# Side-chain choices for a minibinder against an archaeal UPF0147 protein

A tryptophan sits in the middle of this helical binding site, with charged residues on either side. The target is a UPF0147 family protein from Archaea, and the design is a 78-residue minibinder.

Target sequence: MTMQDQRIQSIIESMQEIANDSTVPRNVKEKLQLIVKVLQNEAEDILLRKDKALSELDEIAEDTNLQAYTRTQIWNMVSVLEMI

Starting binder: MGAQEAYEAFKRVFRGQRLFKLWRRALKKGVTPDEYAALKTIAVQFIQHFFRENGVPPASDEEYEAKAEDLLRWVKAQ

The two are predicted to dock like this:
Amino acid sequence: MTMQDQRIQSIIESMQEIANDSTVPRNVKEKLQLIVKVLQNEAEDILLRKDKALSELDEIAEDTNLQAYTRTQIWNMVSVLEMI
Amino acid sequence: MGAQEAYEAFKRVFRGQRLFKLWRRALKKGVTPDEYAALKTIAVQFIQHFFRENGVPPASDEEYEAKAEDLLRWVKAQ
């Protein structure tokens, strides 16, 4: 398993943890689950998967109804993806 | 390269990332103290990562925190 594969899997695990958090709105949980599928699609180039995931996270981060904890977790996900 | 030069280079790279625009919007709109603390923590990690990738010797924790505070002020001002 490469360094990039390990980083992608770690991001997926973080998204799944947030999706199980009862304080996270349902629409955010559903979007995170879709982002996980985007990142897992090995038929697509890694840069395309990254760009699609970042675009979806950007949309979530602008939601005005998020609790601070949730918004900061989204920011952390964006930061980790941008380091890939 | 020196630490200040590396930090200025980091800002140029960071300006082109999605996180820059997200943080600029949030900082201009206003963030809670918890959100600000999270921004600072991530900013420290980004600067450390950039320094590491560019062979810049590690700075002290206090220097990274000061650079992170400066970064957030700079982002808000853009």

All structures and binding effects here come from computation, not measurement.

That tryptophan is target W75, and the binder's helices 2 and 3 surround it with L19, W23, A26, E35, L39 and I42. Farther out, binder R18, R25 and E35 form salt bridges with target D51, E62 and R71, respectively. Each round makes one change to the parent, meaning the best design so far, and is judged against it.

## Round 1: K29L

Under K29L, predicted binding is much worse. K29, on binder helix 2, only grazes target T64, and the leucine variant cannot be placed reliably on the target. So faint a contact doesn't explain the loss. The parent keeps K29.

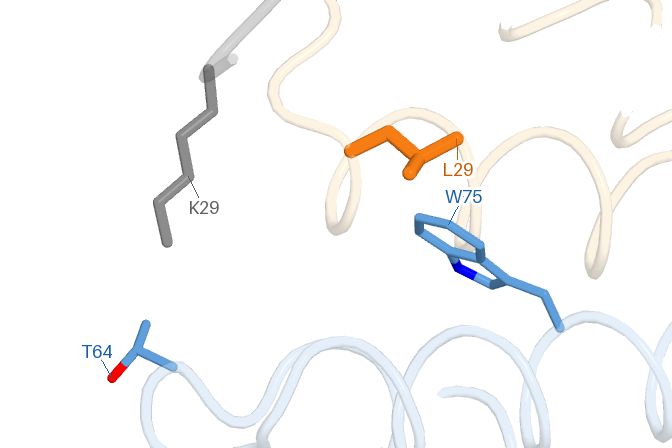
K29L laid onto the parent's pose, with the old side chain gray, the new one orange, and target T64 and W75 blue. Dashes in these pictures mark polar contacts in a single prediction; some don't hold up in repeat predictions, and the text doesn't count them.

## Round 2: L39A

As a result of L39A, predicted affinity increases sharply. This helix 3 position rests against target W75 with either side chain. Alanine probably leaves the bulky indole more room, letting the helices seat better. Elsewhere, binder R18 gains a hydrogen bond to target S55, and binder H49 gains one to the backbone of target M83. L39A is carried forward.

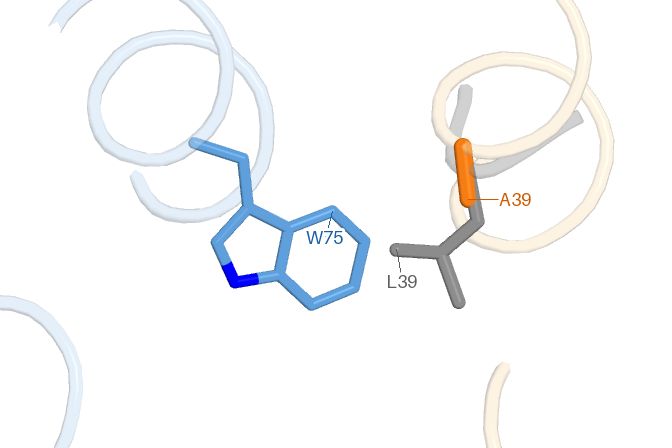
L39A beside target W75.

## Round 3: T32S

Here's my read on T32S: probably no real difference in predicted affinity. Threonine and serine both just brush target A68 from a binder loop, so the missing methyl group seems to have little to do. T32 stays.

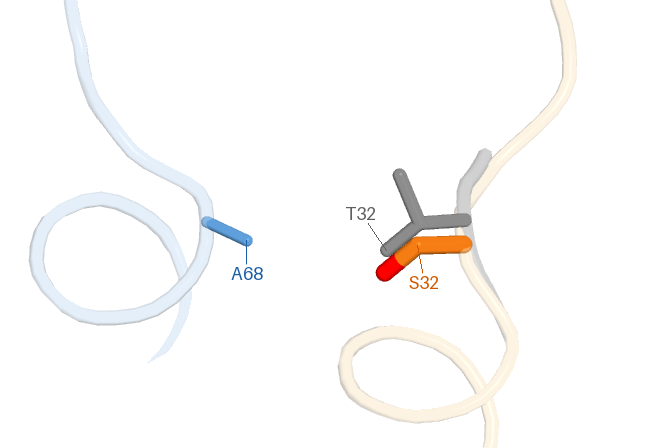
T32S near target A68.

## Round 4: L22I

Under L22I, modelled binding is better. On helix 2, leucine lies against target A61 and E62, whereas isoleucine meets target D58, A61 and V78. Binder R25 also gains a salt bridge to D58.

Branching closer to the backbone may fit this patch better, enough to offset the loss of the R18 hydrogen bond to target S55 and of packing by binder A26 and F46 on target W75 and S79, respectively. L22I joins L39A in the parent.

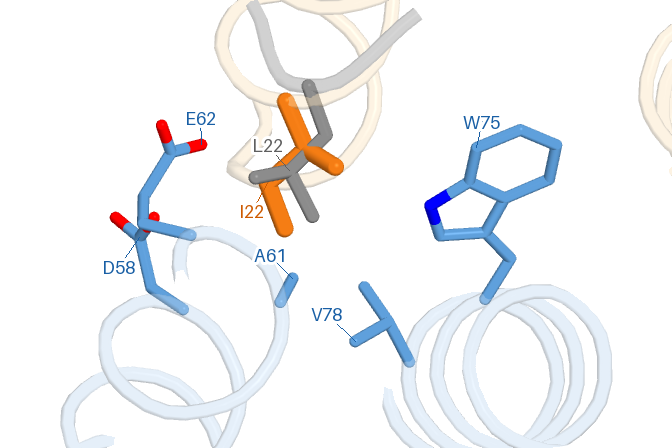
L22I among target D58, A61, E62, W75 and V78.

## Round 5: R18H

With R18H, computed affinity holds. The helix 2 arginine forms salt bridges with target D51 and D58. Histidine gives those up, and binder R25 loses its own bridge to D58. However, histidine hydrogen-bonds to D58, still touches target L54 and keeps the backbone hydrogen bond to target E82, which may be enough to compensate. The parent keeps R18.

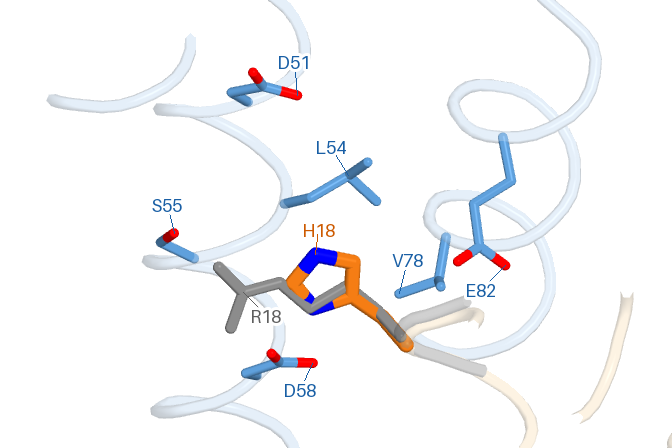
R18H with target D51, L54, S55, D58 and E82.

## Round 6: A39L

My read on A39L: probably a large loss in predicted affinity. The restored leucine still contacts target W75, but binder L19 no longer does, although binder F46 regains target S79. This mirrors round 2, now with I22 present, and suggests that bulk at position 39 disturbs packing around the indole. A39 stays.

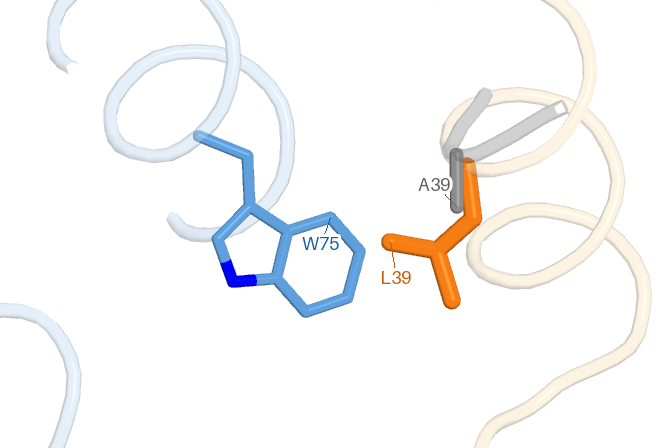
A39L beside target W75.

## Round 7: L19A

Under L19A, predicted binding is essentially unaffected. This helix 2 leucine nestles against target W75, V78 and S79. Alanine loses that packing but makes a backbone hydrogen bond to target E82, while binder F46 picks up S79. The large side chain appears more dispensable than its contacts suggest. The parent keeps L19.

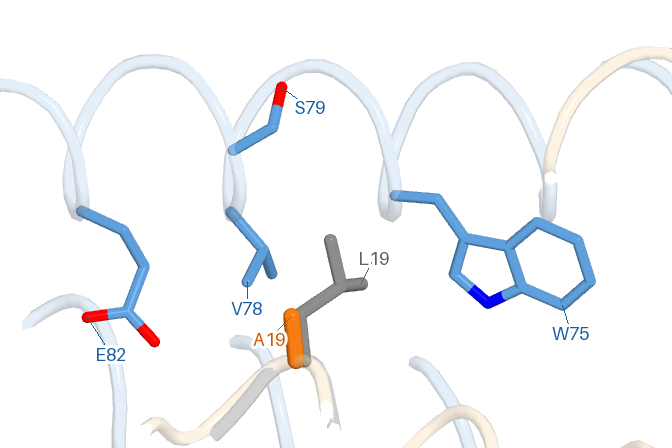
L19A facing target W75, V78, S79 and E82.

## Round 8: Q45K

After Q45K, expected affinity holds. The helix 3 glutamine only skims target N76 and M83, and lysine skims M83 alone. The added charge finds no partner on the target, which probably accounts for the flat result. Q45 stays.

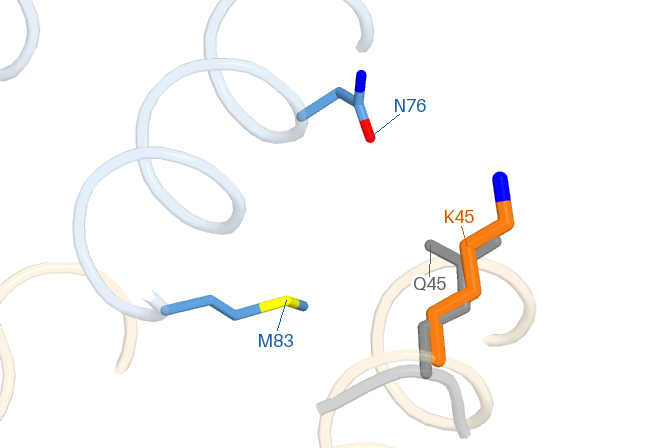
Q45K near target N76 and M83.

## Round 9: L19P

Here's my read on L19P: probably a large drop in modelled affinity. Proline touches target V78 and E82, losing leucine's contacts with target W75 and S79. Since alanine is tolerated without that packing, I suspect the backbone. Proline has no amide hydrogen to donate and restricts the geometry of this early part of helix 2. The change is dropped.

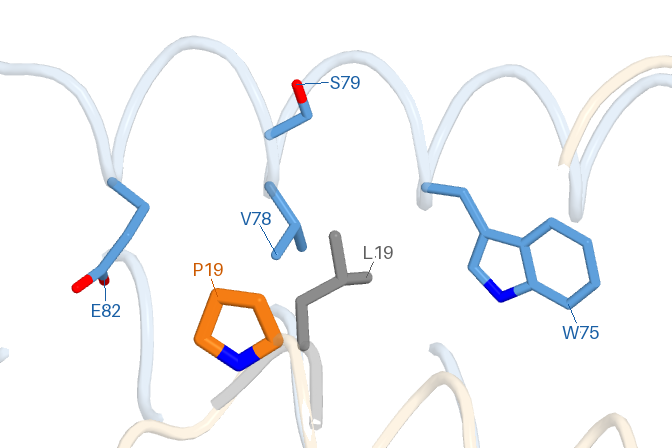
L19P with target W75, V78, S79 and E82.

## Round 10: E35S

Under E35S, predicted binding is much worse. From helix 3, glutamate stretches along target A68, T72 and W75 and pairs with target R71. The short serine retains only W75. Binder I22 and A26 gain contact with W75, and binder F46 with target S79, but apparently cannot compensate. Lost reach, lost charge or both could be responsible. E35 stays.

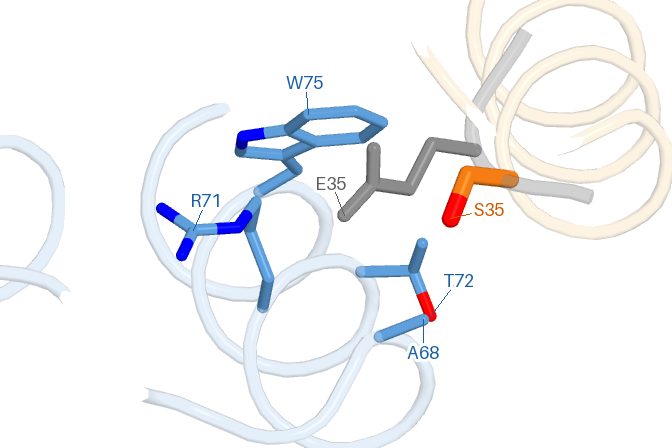
E35S with target A68, R71, T72 and W75.

## Round 11: Q17F

With Q17F, computed affinity holds steady. This loop residue just before helix 2 leans on target E82 either way, and binder F46 adds a contact with target S79. An aromatic ring presumably has little to offer an acidic neighbor. The parent keeps Q17.

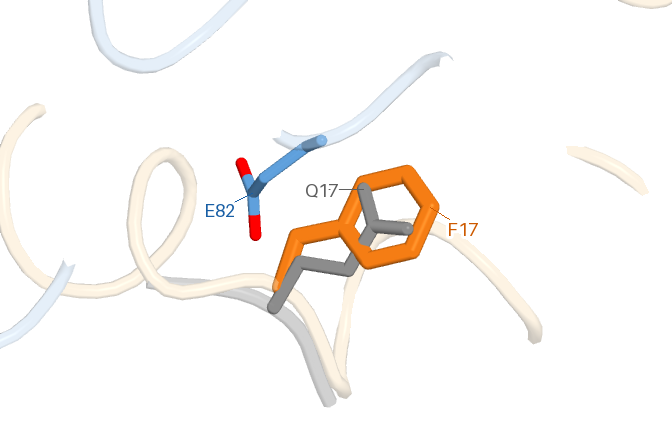
Q17F beside target E82.

## Round 12: R25Y

My read on R25Y: probably a severe loss in predicted affinity. The helix 2 arginine forms salt bridges with target D58 and E62, while the tyrosine variant has no dependable modelled placement. A neutral, rigid ring is plausibly a poor match for this acidic patch, though I can't separate the effect of charge from that of shape. R25 stays.

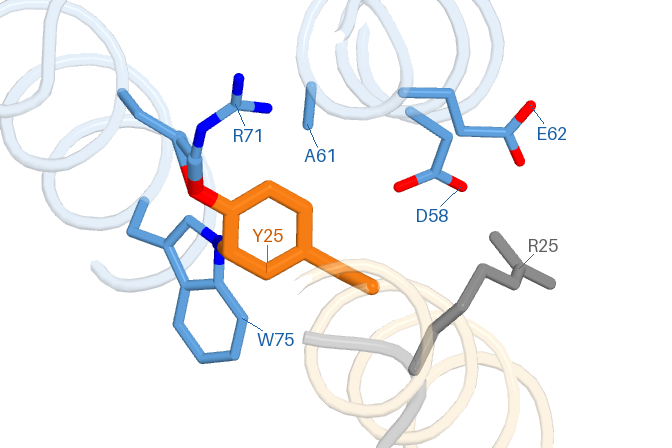
R25Y with target D58, A61, E62, R71 and W75.

## Round 13: F46R

Under F46R, binding is predicted to be better. On helix 3, phenylalanine rests against target M83. Arginine keeps that contact, lies along target S79 and hydrogen-bonds to it, and forms a salt bridge with target E82. It likely suits this mixed surface because its aliphatic stem can cover the methionine while its charged tip reaches polar partners. F46R joins the parent.

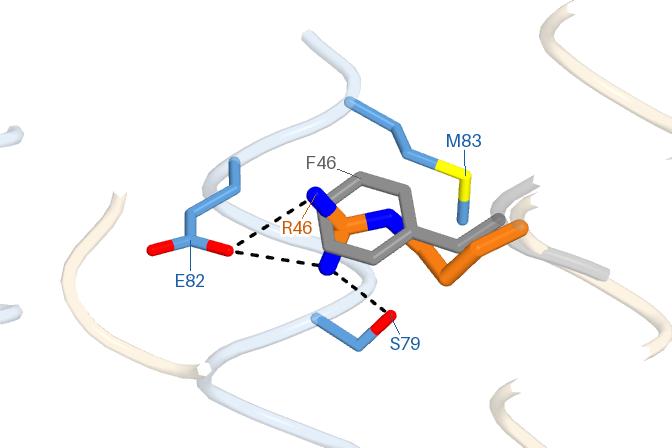
F46R facing target S79, E82 and M83.

## Round 14: E35Q

Following E35Q, modelled affinity holds. Glutamine loses the salt bridge to target R71 but preserves the packing along target A68, T72 and W75, and adds a hydrogen bond to the A68 backbone. Set beside E35S, this suggests that a long polar side chain matters more than the charge itself. The parent keeps E35.

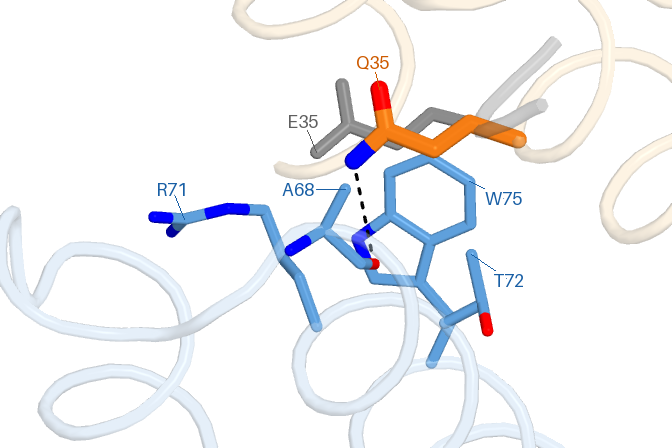
E35Q with target A68, R71, T72 and W75.

## Round 15: Y36R

Here's my read on Y36R: probably no real shift in predicted affinity. Neither side chain at this helix 3 position makes lasting contact with the target. Binder R18 gains a hydrogen bond to target S55, and binder R46 adds packing against target E82, with no evident benefit. Y36 stays.

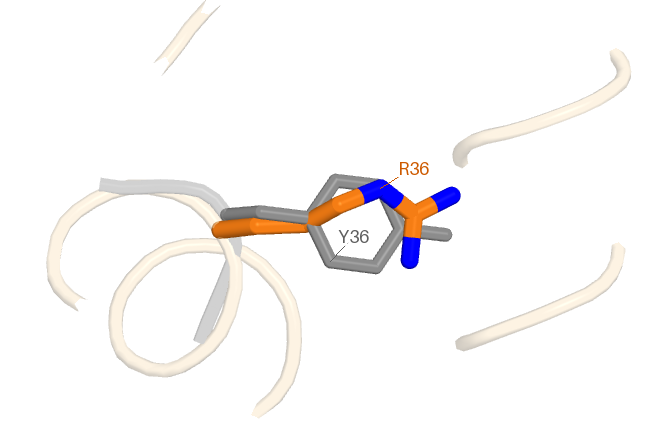
Y36R, with no target residue close enough to be drawn.

## Round 16: L19P

Under L19P, now tried alongside R46, predicted binding is again much worse. Proline touches target V78, S79 and E82, but the contact with target W75 and the backbone hydrogen bond to E82 disappear. Binder R46 also loses its E82 salt bridge and S79 packing, even as binder I22 and A26 gain W75. A backbone disturbance here may therefore spread to helix 3's contacts. L19 stays.

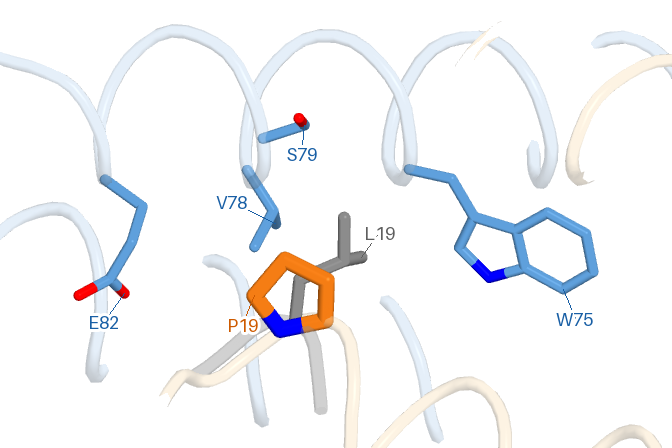
L19P among target W75, V78, S79 and E82.

## Round 17: Q17R

With Q17R, expected affinity holds. Arginine lies against target E82 just as glutamine does, without forming a salt bridge. E82 already pairs with binder R46, which may leave little for another positive charge to add. The parent keeps Q17.

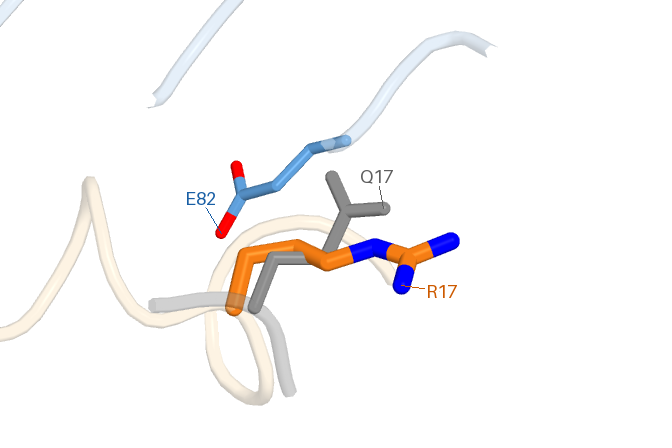
Q17R beside target E82.

## L22I, L39A and F46R together

The best design carries L22I, L39A and F46R. It is predicted to bind far better than the start, and its interface is modelled with confidence.

Final binder: MGAQEAYEAFKRVFRGQRLFKIWRRALKKGVTPDEYAAAKTIAVQRIQHFFRENGVPPASDEEYEAKAEDLLRWVKAQ

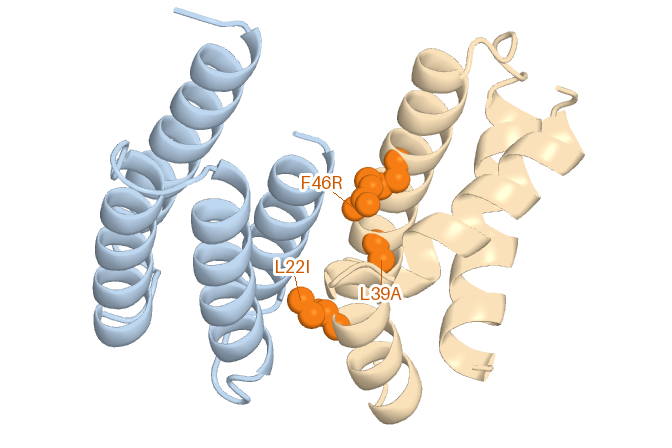
The whole final complex, with the target pale blue, the binder pale orange, and the changed side chains I22, A39 and R46 as orange spheres.

## What this target wants from a binder

Around target W75, the predictions favor a hydrophobic cradle with room left for the ring: binder L19, W23 and I42, with a small alanine at 39. Position 19 also accepts alanine. At 22, facing target D58 and V78, isoleucine does better than leucine.

At the rim, they favor long polar side chains: arginine at binder 25 for target D58 and E62, arginine at 46 for target S79, E82 and M83, and glutamate or glutamine at 35 along target A68 and T72. Binder position 18 takes arginine or histidine, and the changes tried at 17, 32, 36 and 45 make little difference.

The predictions argue against leucine's bulk at binder 39, proline at 19, a short serine at 35 and tyrosine at 25. They also disfavor trading K29 for leucine, however peripheral that lysine looks.